# Tuning an antibody against a MaoC family dehydratase

The target, a bacterial MaoC family dehydratase: MAPDLKPGSRLDELTVPPISRHTLALFAGASGDHNPIHVDLDVAKSAGLDDVFAHGMLSMAYLARLLTNNFPPDKLRSYRVRFAAITPVHGRPSCQAVVNGITDVDGERVATLDLTVTLADGTVTLTGEASVALD

The starting antibody Fv: VH: QVQLVQSGAEVKKPGASVKVSCKAFGYTITSYYTHWVRQAPGQGLEWVGWIYRKNDHTKYAQKFQGRVTMTRDTSISTAYMELSRLRSDDTAVYYCARLIVRRNNLYFDVWGQGTMVTVSS VL: DIQMTQSPSSVSASVGDRVTIACRASQDIDDYLNWYQQRPGKAPQLLIYAADTLQSGVPSRFSGSGSGTDFTLTINSLQPEDFATYYCQQDYTDPWTFGGGTKLEIK

Predicted structure:
């Protein structure tokens, strides 16, 4: 965790290895999102896709890991994302956070963070926001 | 304090090429996408493409594919757009703009002043 | 791609008037809608993001509303400097498309 956060500070980026079909199978089991479009190639092709694609929640989990790598989990006050594009199988998500601002909330310093996940080719797949207590 | 400053107006003949520069002040160009948007006289805004913050990956609007090249020189904090095989309907003001995420939204918060490119015989 | 349709394409009004500009998306985009002002000879400037949130430094006479497919930009008590063209732009999905613009002329 950086000793001084200020508006515009960028956290160290979290880069993920290519997402394998094996990872998707494990995540389907762990998450309870059993939609076959993420793991069954026959289903993906019948829906007009070339291949399976990652659960949106998997990229949300990677983005959450960026936060918990930088802040104690009990300091996280809010976390929300939206999905802007599909993450293909073998995609390499890069998770990023930039400090938007720091405000006082009930006597507590709280940083707001602007969040993104991008693929290696620059496609934005998630955007989000979080708030974190700084003490 | 954050600013984008573009190169000056250009007059070109059909078939020529133009390269517009966009220098960033007050921030690091490797931290944000740089987009290019053009505006023909009396017309609306038309997206041309972007260059990714981390590397030289680009995405171009279909109508410019094969004619536009976006590059950058991070050592001088400058992005470039080159448009080749110019036609009279490429006459427009060309803007560079920074894409930012704020409160879960994507928008262009800083724009260059624009570069008028005139294509005439 | 999401099509953004603005209406009217132009409007004439007097200083002090209230002006309303509409923007319609071809699909539900929640509140992922931004408004820009472009004064003659100048680059566009962000006015509003997230449908209703004013950018820092924007006068309070500007307001935005709407969600889903129908959005409105309102200018209360029109000023001479508000003579400009206004664009909506969606940031729901790539590519981030613009509306065709609404030109505001002062009578």
């Amino acid at each position: 965790m950086a000793p001084d956060l200020k508006p515009g500070s960028r956290l160290d980026e979290l880069t993920v290895p290519p997402i394998s079909r094996h990872t998707l199978a494990l995540f389907a089991g762990a998450s309870g999102d059993h939609n076959p479009i993420h793991v069954d190639l026959d289903v993906a092709k019948s829906a007009g896709l070339d291949d399976v694609f990652a659960h949106g929640m998997l990229s949300m989990a990677y983005l959450a890991r960026l936060l918990t790598n930088n802040f104690p989990p009990d300091k996280l006050r809010s976390y929300r994302v939206r999905f802007a594009a599909i993450t293909p199988v073998h995609g390499r998500p890069s998770c990023q956070a930039v400090v938007n601002g720091i405000t006082d909330v009930d006597g507590e310093r709280v940083a707001t963070l602007d969040l993104t996940v991008t693929l290696a080719d620059g496609t934005v797949t998630l955007t989000g926001e979080a708030s974190v207590a700084l003490d | 304090q954050v600013q984008l400053v573009q190169s000056g107006a250009e007059v070109k003949k059909p078939g020529a090429s133009v390269k517009v520069s966009c220098k960033a002040f007050g921030y690091t160009i490797t931290s944000y996408y740089t987009h290019w948007v053009r505006q023909a006289p009396g017309q609306g805004l038309e997206w041309v493409g972007w260059i990714y913050r981390k590397n030289d990956h680009t995405k171009y609007a279909q109508k410019f594919q094969g004619r536009v090249t976006m590059t950058r020189d991070t050592s001088i904090s400058t992005a470039y757009m080159e448009l080749s095989r110019l036609r009279s309907d490429d006459t427009a003001v060309y803007y560079c703009a920074r894409l930012i995420v704020r409160r879960n939204n994507l928008y262009f918060d800083v724009w260059g002043q624009g570069t008028m490119v005139t294509v005439s015989s | 791609d999401i099509q953004m349709t603005q209406s009217p394409s132009s409007v004439s009004a007097s200083v002090g008037d209230r002006v309303t500009i509409a923007c319609r998306a071809s699909q539900d985009i929640d509140d992922y809608l931004n408004w820009y002002q472009q004064r003659p000879g100048k680059a566009p400037q962000l006015l509003i993001y997230a449908a209703d949130t004013l950018q820092s430094g924007v006068p309070s006479r500007f307001s935005g509303s709407g969600s889903g497919t129908d959005f409105t930009l309102t200018i209360n008590s029109l000023q001479p400097e508000d003579f400009a063209t206004y664009y909506c732009q969606q940031d729901y999905t790539d590519p981030w498309t613009f509306g065709g613009g609404t030109k505001l002329e002062i009578k």

The site spanned several target strands and nearby loops. The strands offered threonines (T116, T118, T127) alongside charged R82, D114 and E129, while the loops supplied R10, E13 and the stretch from L119 to V124.

All structures and binding outcomes here were computed, and none had experimental support. HC and LC mark the antibody's heavy and light chains, each numbered sequentially. Every variant was built on the best design so far, the incumbent, and compared with it.

## 1. HC H57N

HC H57N replaced a CDR-H2 histidine whose contacts were unknown, because the starting antibody could not be placed reliably on the target. The variant was predicted to be a better binder and became the incumbent.

HC N57 hydrogen-bonded to the backbone of target A120 and rested against D121. A compact amide probably suited this loop better than a ring.

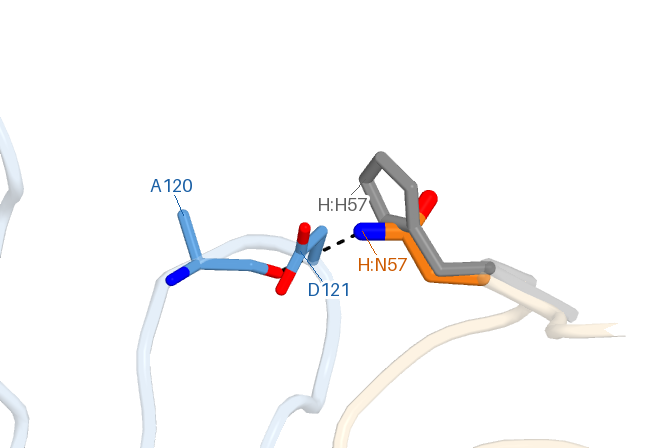
HC H57N, with the old side chain in gray, the new one in orange, and target A120 and D121 in blue. These views use one predicted model apiece and draw its polar contacts as dashes; the discussion ignores those that don't recur across predictions.

## 2. HC R102D and LC T93Q

HC R102D reversed the charge of a CDR-H3 arginine that formed a salt bridge with target D114. LC T93Q changed a CDR-L3 threonine that hydrogen-bonded to the backbone of target A84. The variant was predicted to bind far worse.

No dependable binding mode emerged. Repulsion from target D114 was a likely cause, although the mutations were not tested separately.

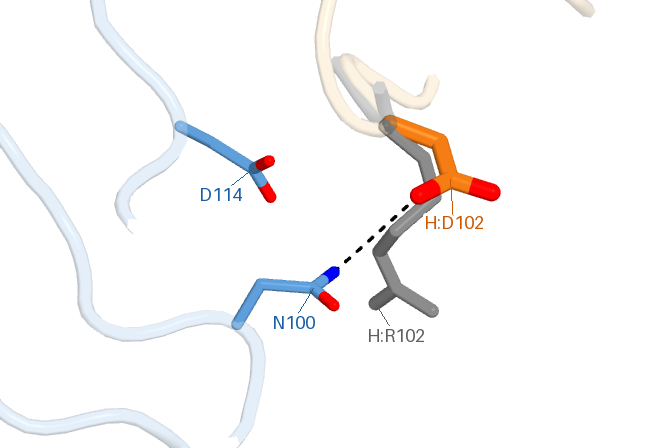
HC R102D with target N100 and D114.

## 3. HC Y33L and HC Y52H

HC Y33, in CDR-H1, hydrogen-bonded to the backbone of target G122 and lay against G122 and V124. HC Y52, in CDR-H2, hydrogen-bonded to target T118 and covered T118 and G122. With leucine and histidine in their respective places, the modelled hold was far looser.

The antibody's position became uncertain. Smaller side chains may have failed to match tyrosine's combination of a broad ring and a long-reaching hydroxyl.

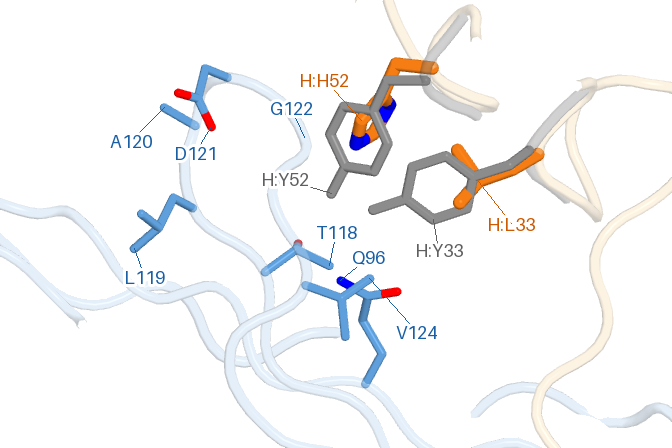
HC Y33L and Y52H overlaid on the incumbent's pose, near target T118, G122 and V124.

## 4. HC N55I and HC V101Y

HC N55I removed a CDR-H2 amide that hydrogen-bonded to the backbone of target A120. HC V101Y enlarged a CDR-H3 valine seated against target T116 and T127. Computed affinity declined sharply relative to the incumbent.

The new contacts could not be established. Isoleucine's side chain cannot hydrogen-bond, and tyrosine may have crowded the threonines, so either could have been responsible.

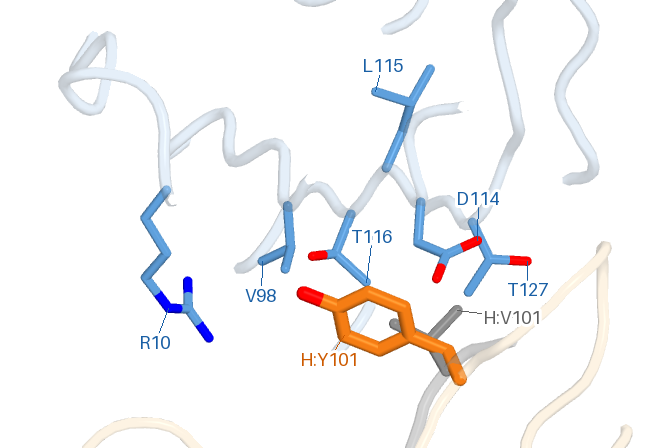
HC V101Y overlaid on the incumbent's pose, near target T116 and T127.

## 5. HC V101M

HC V101M changed only the valine that sat against target T116 and T127. This variant was predicted to be a far worse binder than the incumbent.

It had no reliable placement. Since methionine is also hydrophobic, shape probably mattered: a short, branched side chain seemed to fit where longer ones did not.

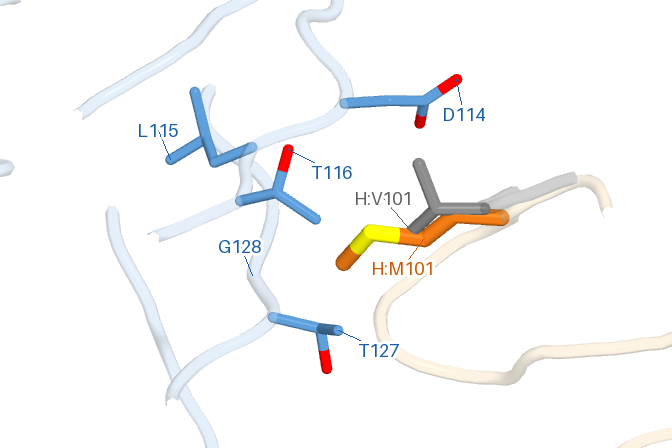
HC V101M overlaid on the incumbent's pose, near target T116 and T127.

## 6. LC W96F

LC W96F shrank a CDR-L3 tryptophan that made no consistent contact with the target. The variant was expected to bind much worse.

The complex could not be modelled with confidence, and target contacts did not explain the loss. The tryptophan may have supported the binding loops where the two chains met.

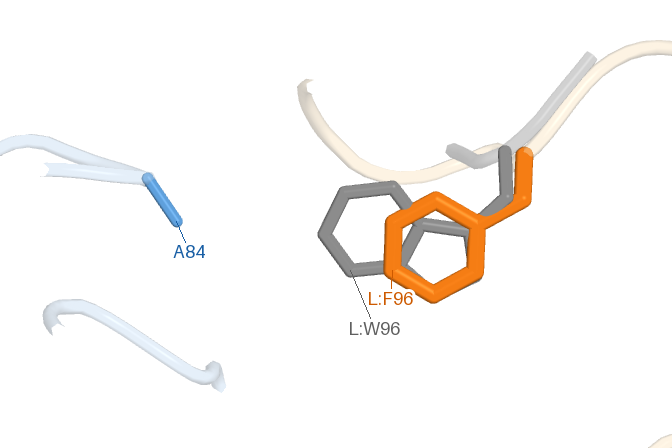
LC W96F overlaid on the incumbent's pose, with target A84.

## 7. HC S31D and HC N105S

HC S31D added a negative charge in CDR-H1, where the serine had a backbone hydrogen bond with target R10. HC N105S shortened a CDR-H3 residue that grazed target R82. The predicted hold became far tighter, and both mutations were carried forward.

HC D31 kept the backbone bond and added packing and a salt bridge with target R10, while HC S105 still only brushed target R82. Elsewhere, hydrogen bonds from LC Y92 to target R82 and from LC T93 to target A84 disappeared. The new charge pair was a plausible source of the gain, but the serine could also have contributed.

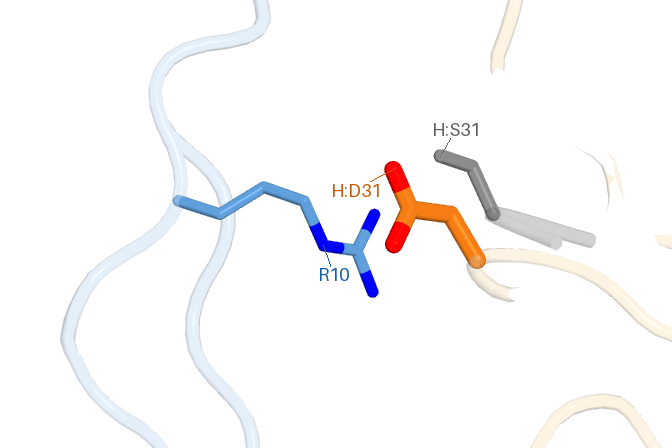
HC S31D with target R10.

## 8. HC N104D and HC L106S

Both mutations fell in CDR-H3. HC N104 had a backbone hydrogen bond with target R82, bonded to T127 and the G128 backbone, and lay against G128. HC L106 leaned on target T127. With aspartate and serine substituted, computed affinity fell steeply.

No trustworthy pose remained. An acid near target E129 may have been unfavorable, and serine offered little of leucine's nonpolar surface.

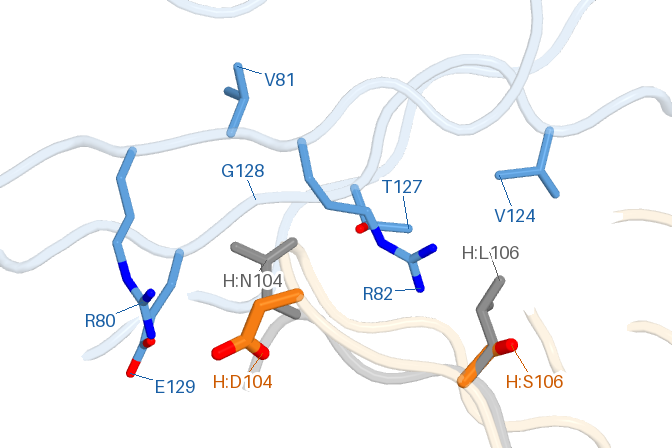
HC N104D and L106S overlaid on the incumbent's pose, near target R82, T127, G128 and E129.

## 9. HC Y32P and HC R102Q

HC Y32P replaced a CDR-H1 tyrosine that skimmed target R10. HC R102Q neutralized the arginine that paired with target D114 and, in this incumbent, also packed against and hydrogen-bonded to target N100. The variant was modelled as a much poorer binder.

Its contacts were unresolved. Glutamine cannot form a salt bridge, and proline may have distorted CDR-H1.

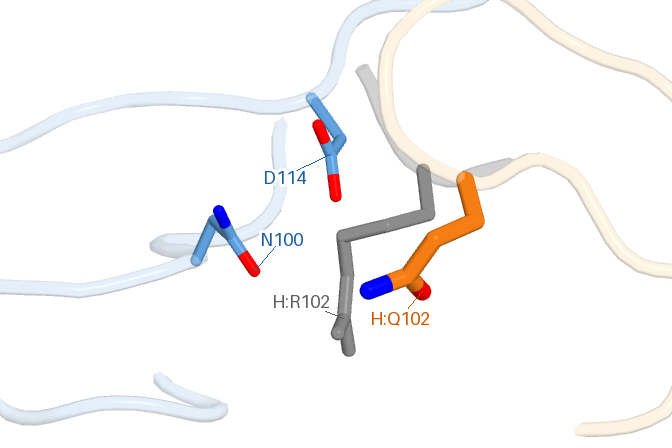
HC R102Q with target N100 and D114.

## 10. HC W50N and HC N104Q

HC W50N removed a CDR-H2 ring lying on target G122. HC N104Q lengthened the residue that engaged target R82, T127 and G128. The variant was predicted to bind far worse.

It found no convincing orientation. Glycine leaves the target backbone open to a flat ring, so losing tryptophan may have cost close packing. Glutamine may also have been too long for its space.

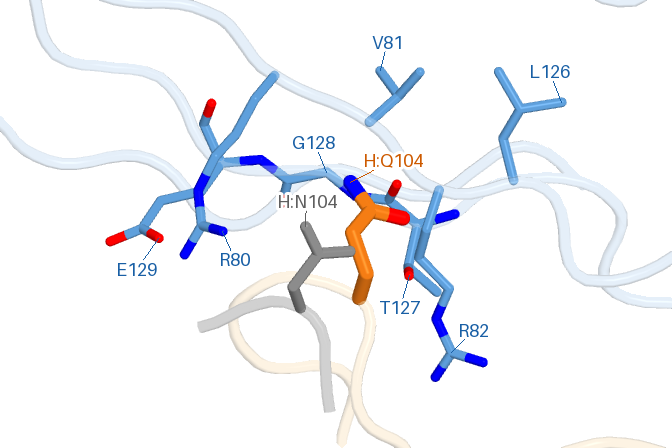
HC N104Q overlaid on the incumbent's pose, near target R82, T127 and G128.

## 11. HC N104G and LC Y92E

HC N104G removed the side chain beside target T127 and G128 altogether. LC Y92E put an acid in CDR-L3, where tyrosine lightly touched target R82 and A84. The modelled hold tightened, and this variant became the incumbent.

HC G104 made backbone hydrogen bonds with target R82 and T127, LC E92 formed a salt bridge with target R82, and HC R103 gained packing against target E129. The asparagine was therefore dispensable in this setting. Glycine may have let the loop settle against the strands, though its effect could not be separated from the added charge.

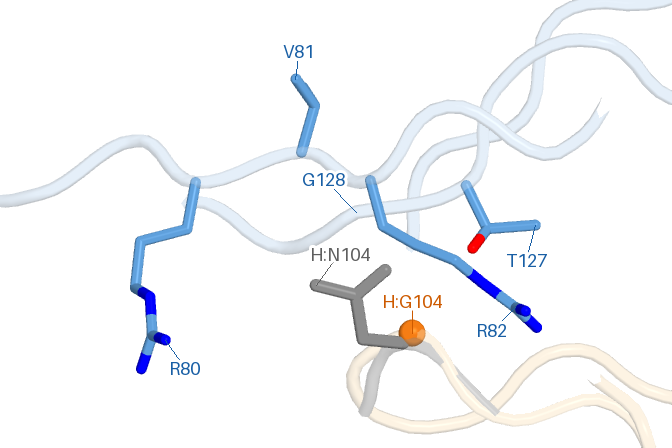
HC N104G with target R82, T127 and G128.

## 12. HC Y33N and HC S105T

HC Y33N replaced the tyrosine that covered target G122 and V124 and bonded to the G122 backbone. HC S105T added a methyl group at the fringe of target R82. In silico, affinity dropped far below the incumbent's.

HC N33 kept the hydrogen bond but lost the packing, and HC T105 stayed peripheral. HC Y52, K54 and L106 gained contacts with target A120, T15 and V124, respectively, while HC R53 stopped packing against target Q96. The pattern suggested that the ring mattered beyond its hydrogen bond, although threonine could have shared the blame.

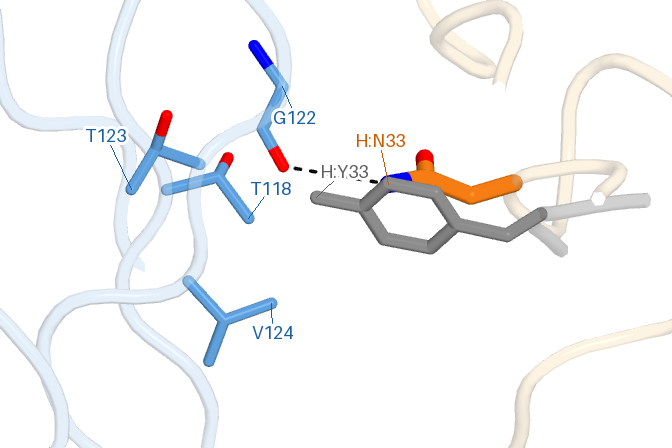
HC Y33N with target G122 and V124.

## 13. HC Y52E and HC L106K

These mutations put charges in place of HC Y52, which contacted target T118 and G122, and HC L106, which rested on target T127. The result was a far weaker predicted binder than the incumbent.

The model could not place it securely. Both charges would have faced neutral surfaces, probably shedding water without a compensating partner.

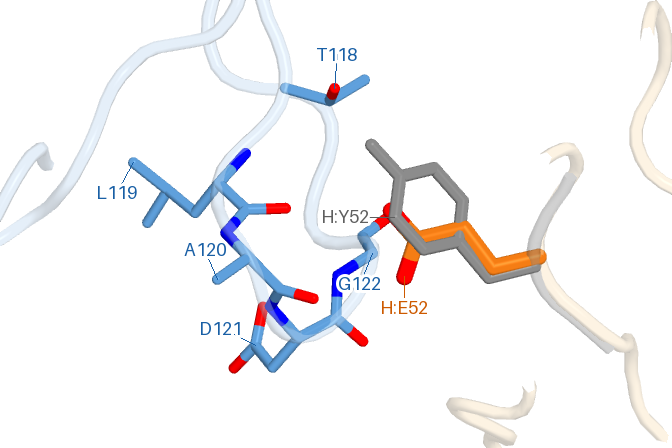
HC Y52E overlaid on the incumbent's pose, near target T118, D121 and G122.

## 14. HC D31T and HC R102A

HC D31T removed the acid paired with target R10, and HC R102A cut back the arginine that engaged target N100 and D114. The variant was computed to bind much worse.

HC T31 retained only the backbone bond to target R10, and HC A102 scarcely reached target D114. Losing the salt bridges likely drove the decline, in unknown proportions.

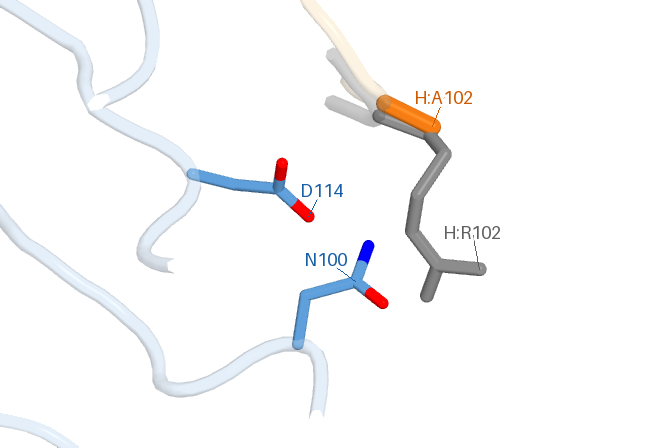
HC R102A with target N100 and D114.

## 15. HC Y32Q

HC Y32Q exchanged the tyrosine that skimmed target R10 for a flexible amide. Predicted affinity declined relative to the incumbent.

HC Q32 touched target R10 just as lightly. LC E92 gained a backbone hydrogen bond with target R82, while HC R53 lost its packing against target Q96. Contacts at the mutated position did not explain the result, so the ring may have helped shape the neighboring loops.

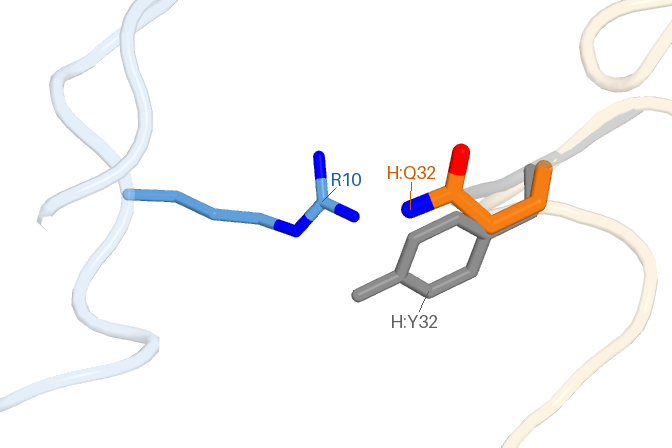
HC Y32Q with target R10.

## 16. HC W50S and HC N55Y

HC W50S removed the ring on target G122, and HC N55Y replaced the amide bonded to the backbone of target A120. The predicted hold was far looser.

Neither new residue kept a stable target contact. HC Y33 gained packing against target T118 and HC K59 a hydrogen bond to target T123, but HC K54 lost its bond to target S94. These adjustments apparently could not replace the original fit of CDR-H2.

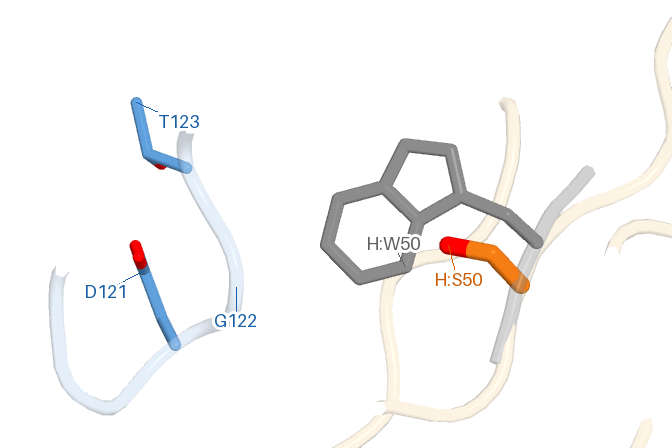
HC W50S with target D121, G122 and T123.

## What this target wanted

The best design was variant 11, which carried HC S31D, H57N, N104G and N105S with LC Y92E. It had a confidently modelled interface and was predicted to bind far better than the start.

Its sequence: VH: QVQLVQSGAEVKKPGASVKVSCKAFGYTITDYYTHWVRQAPGQGLEWVGWIYRKNDNTKYAQKFQGRVTMTRDTSISTAYMELSRLRSDDTAVYYCARLIVRRGSLYFDVWGQGTMVTVSS VL: DIQMTQSPSSVSASVGDRVTIACRASQDIDDYLNWYQQRPGKAPQLLIYAADTLQSGVPSRFSGSGSGTDFTLTINSLQPEDFATYYCQQDETDPWTFGGGTKLEIK

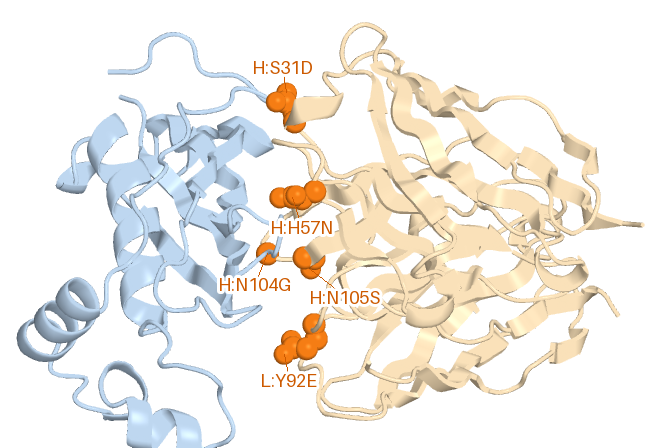
The final complex, with the target in pale blue, the antibody in pale orange, and side chains that differ from the start as orange spheres.

The predictions favored complementary charges around the site: HC D31 for target R10, HC R102 for target D114, and LC D91 and E92 for target R82. HC R53 and K54 paired with target E13, although they, like LC D91, were never varied.

Around target A120 to V124, they favored large aromatics at HC 33, 50 and 52, with asparagines at HC 55 and 57 to bond to the loop's backbone. Over the strands, the preferred combination was compact valine at HC 101, glycine at HC 104, serine at HC 105 and nonpolar leucine at HC 106. Most of these preferences rested on paired mutations.

The predictions argued against removing salt bridges, shrinking those aromatics, lengthening HC V101 or putting charges on neutral packing surfaces. They also favored keeping HC Y32 and LC W96, where single mutations were costly despite little or no direct contact with the target.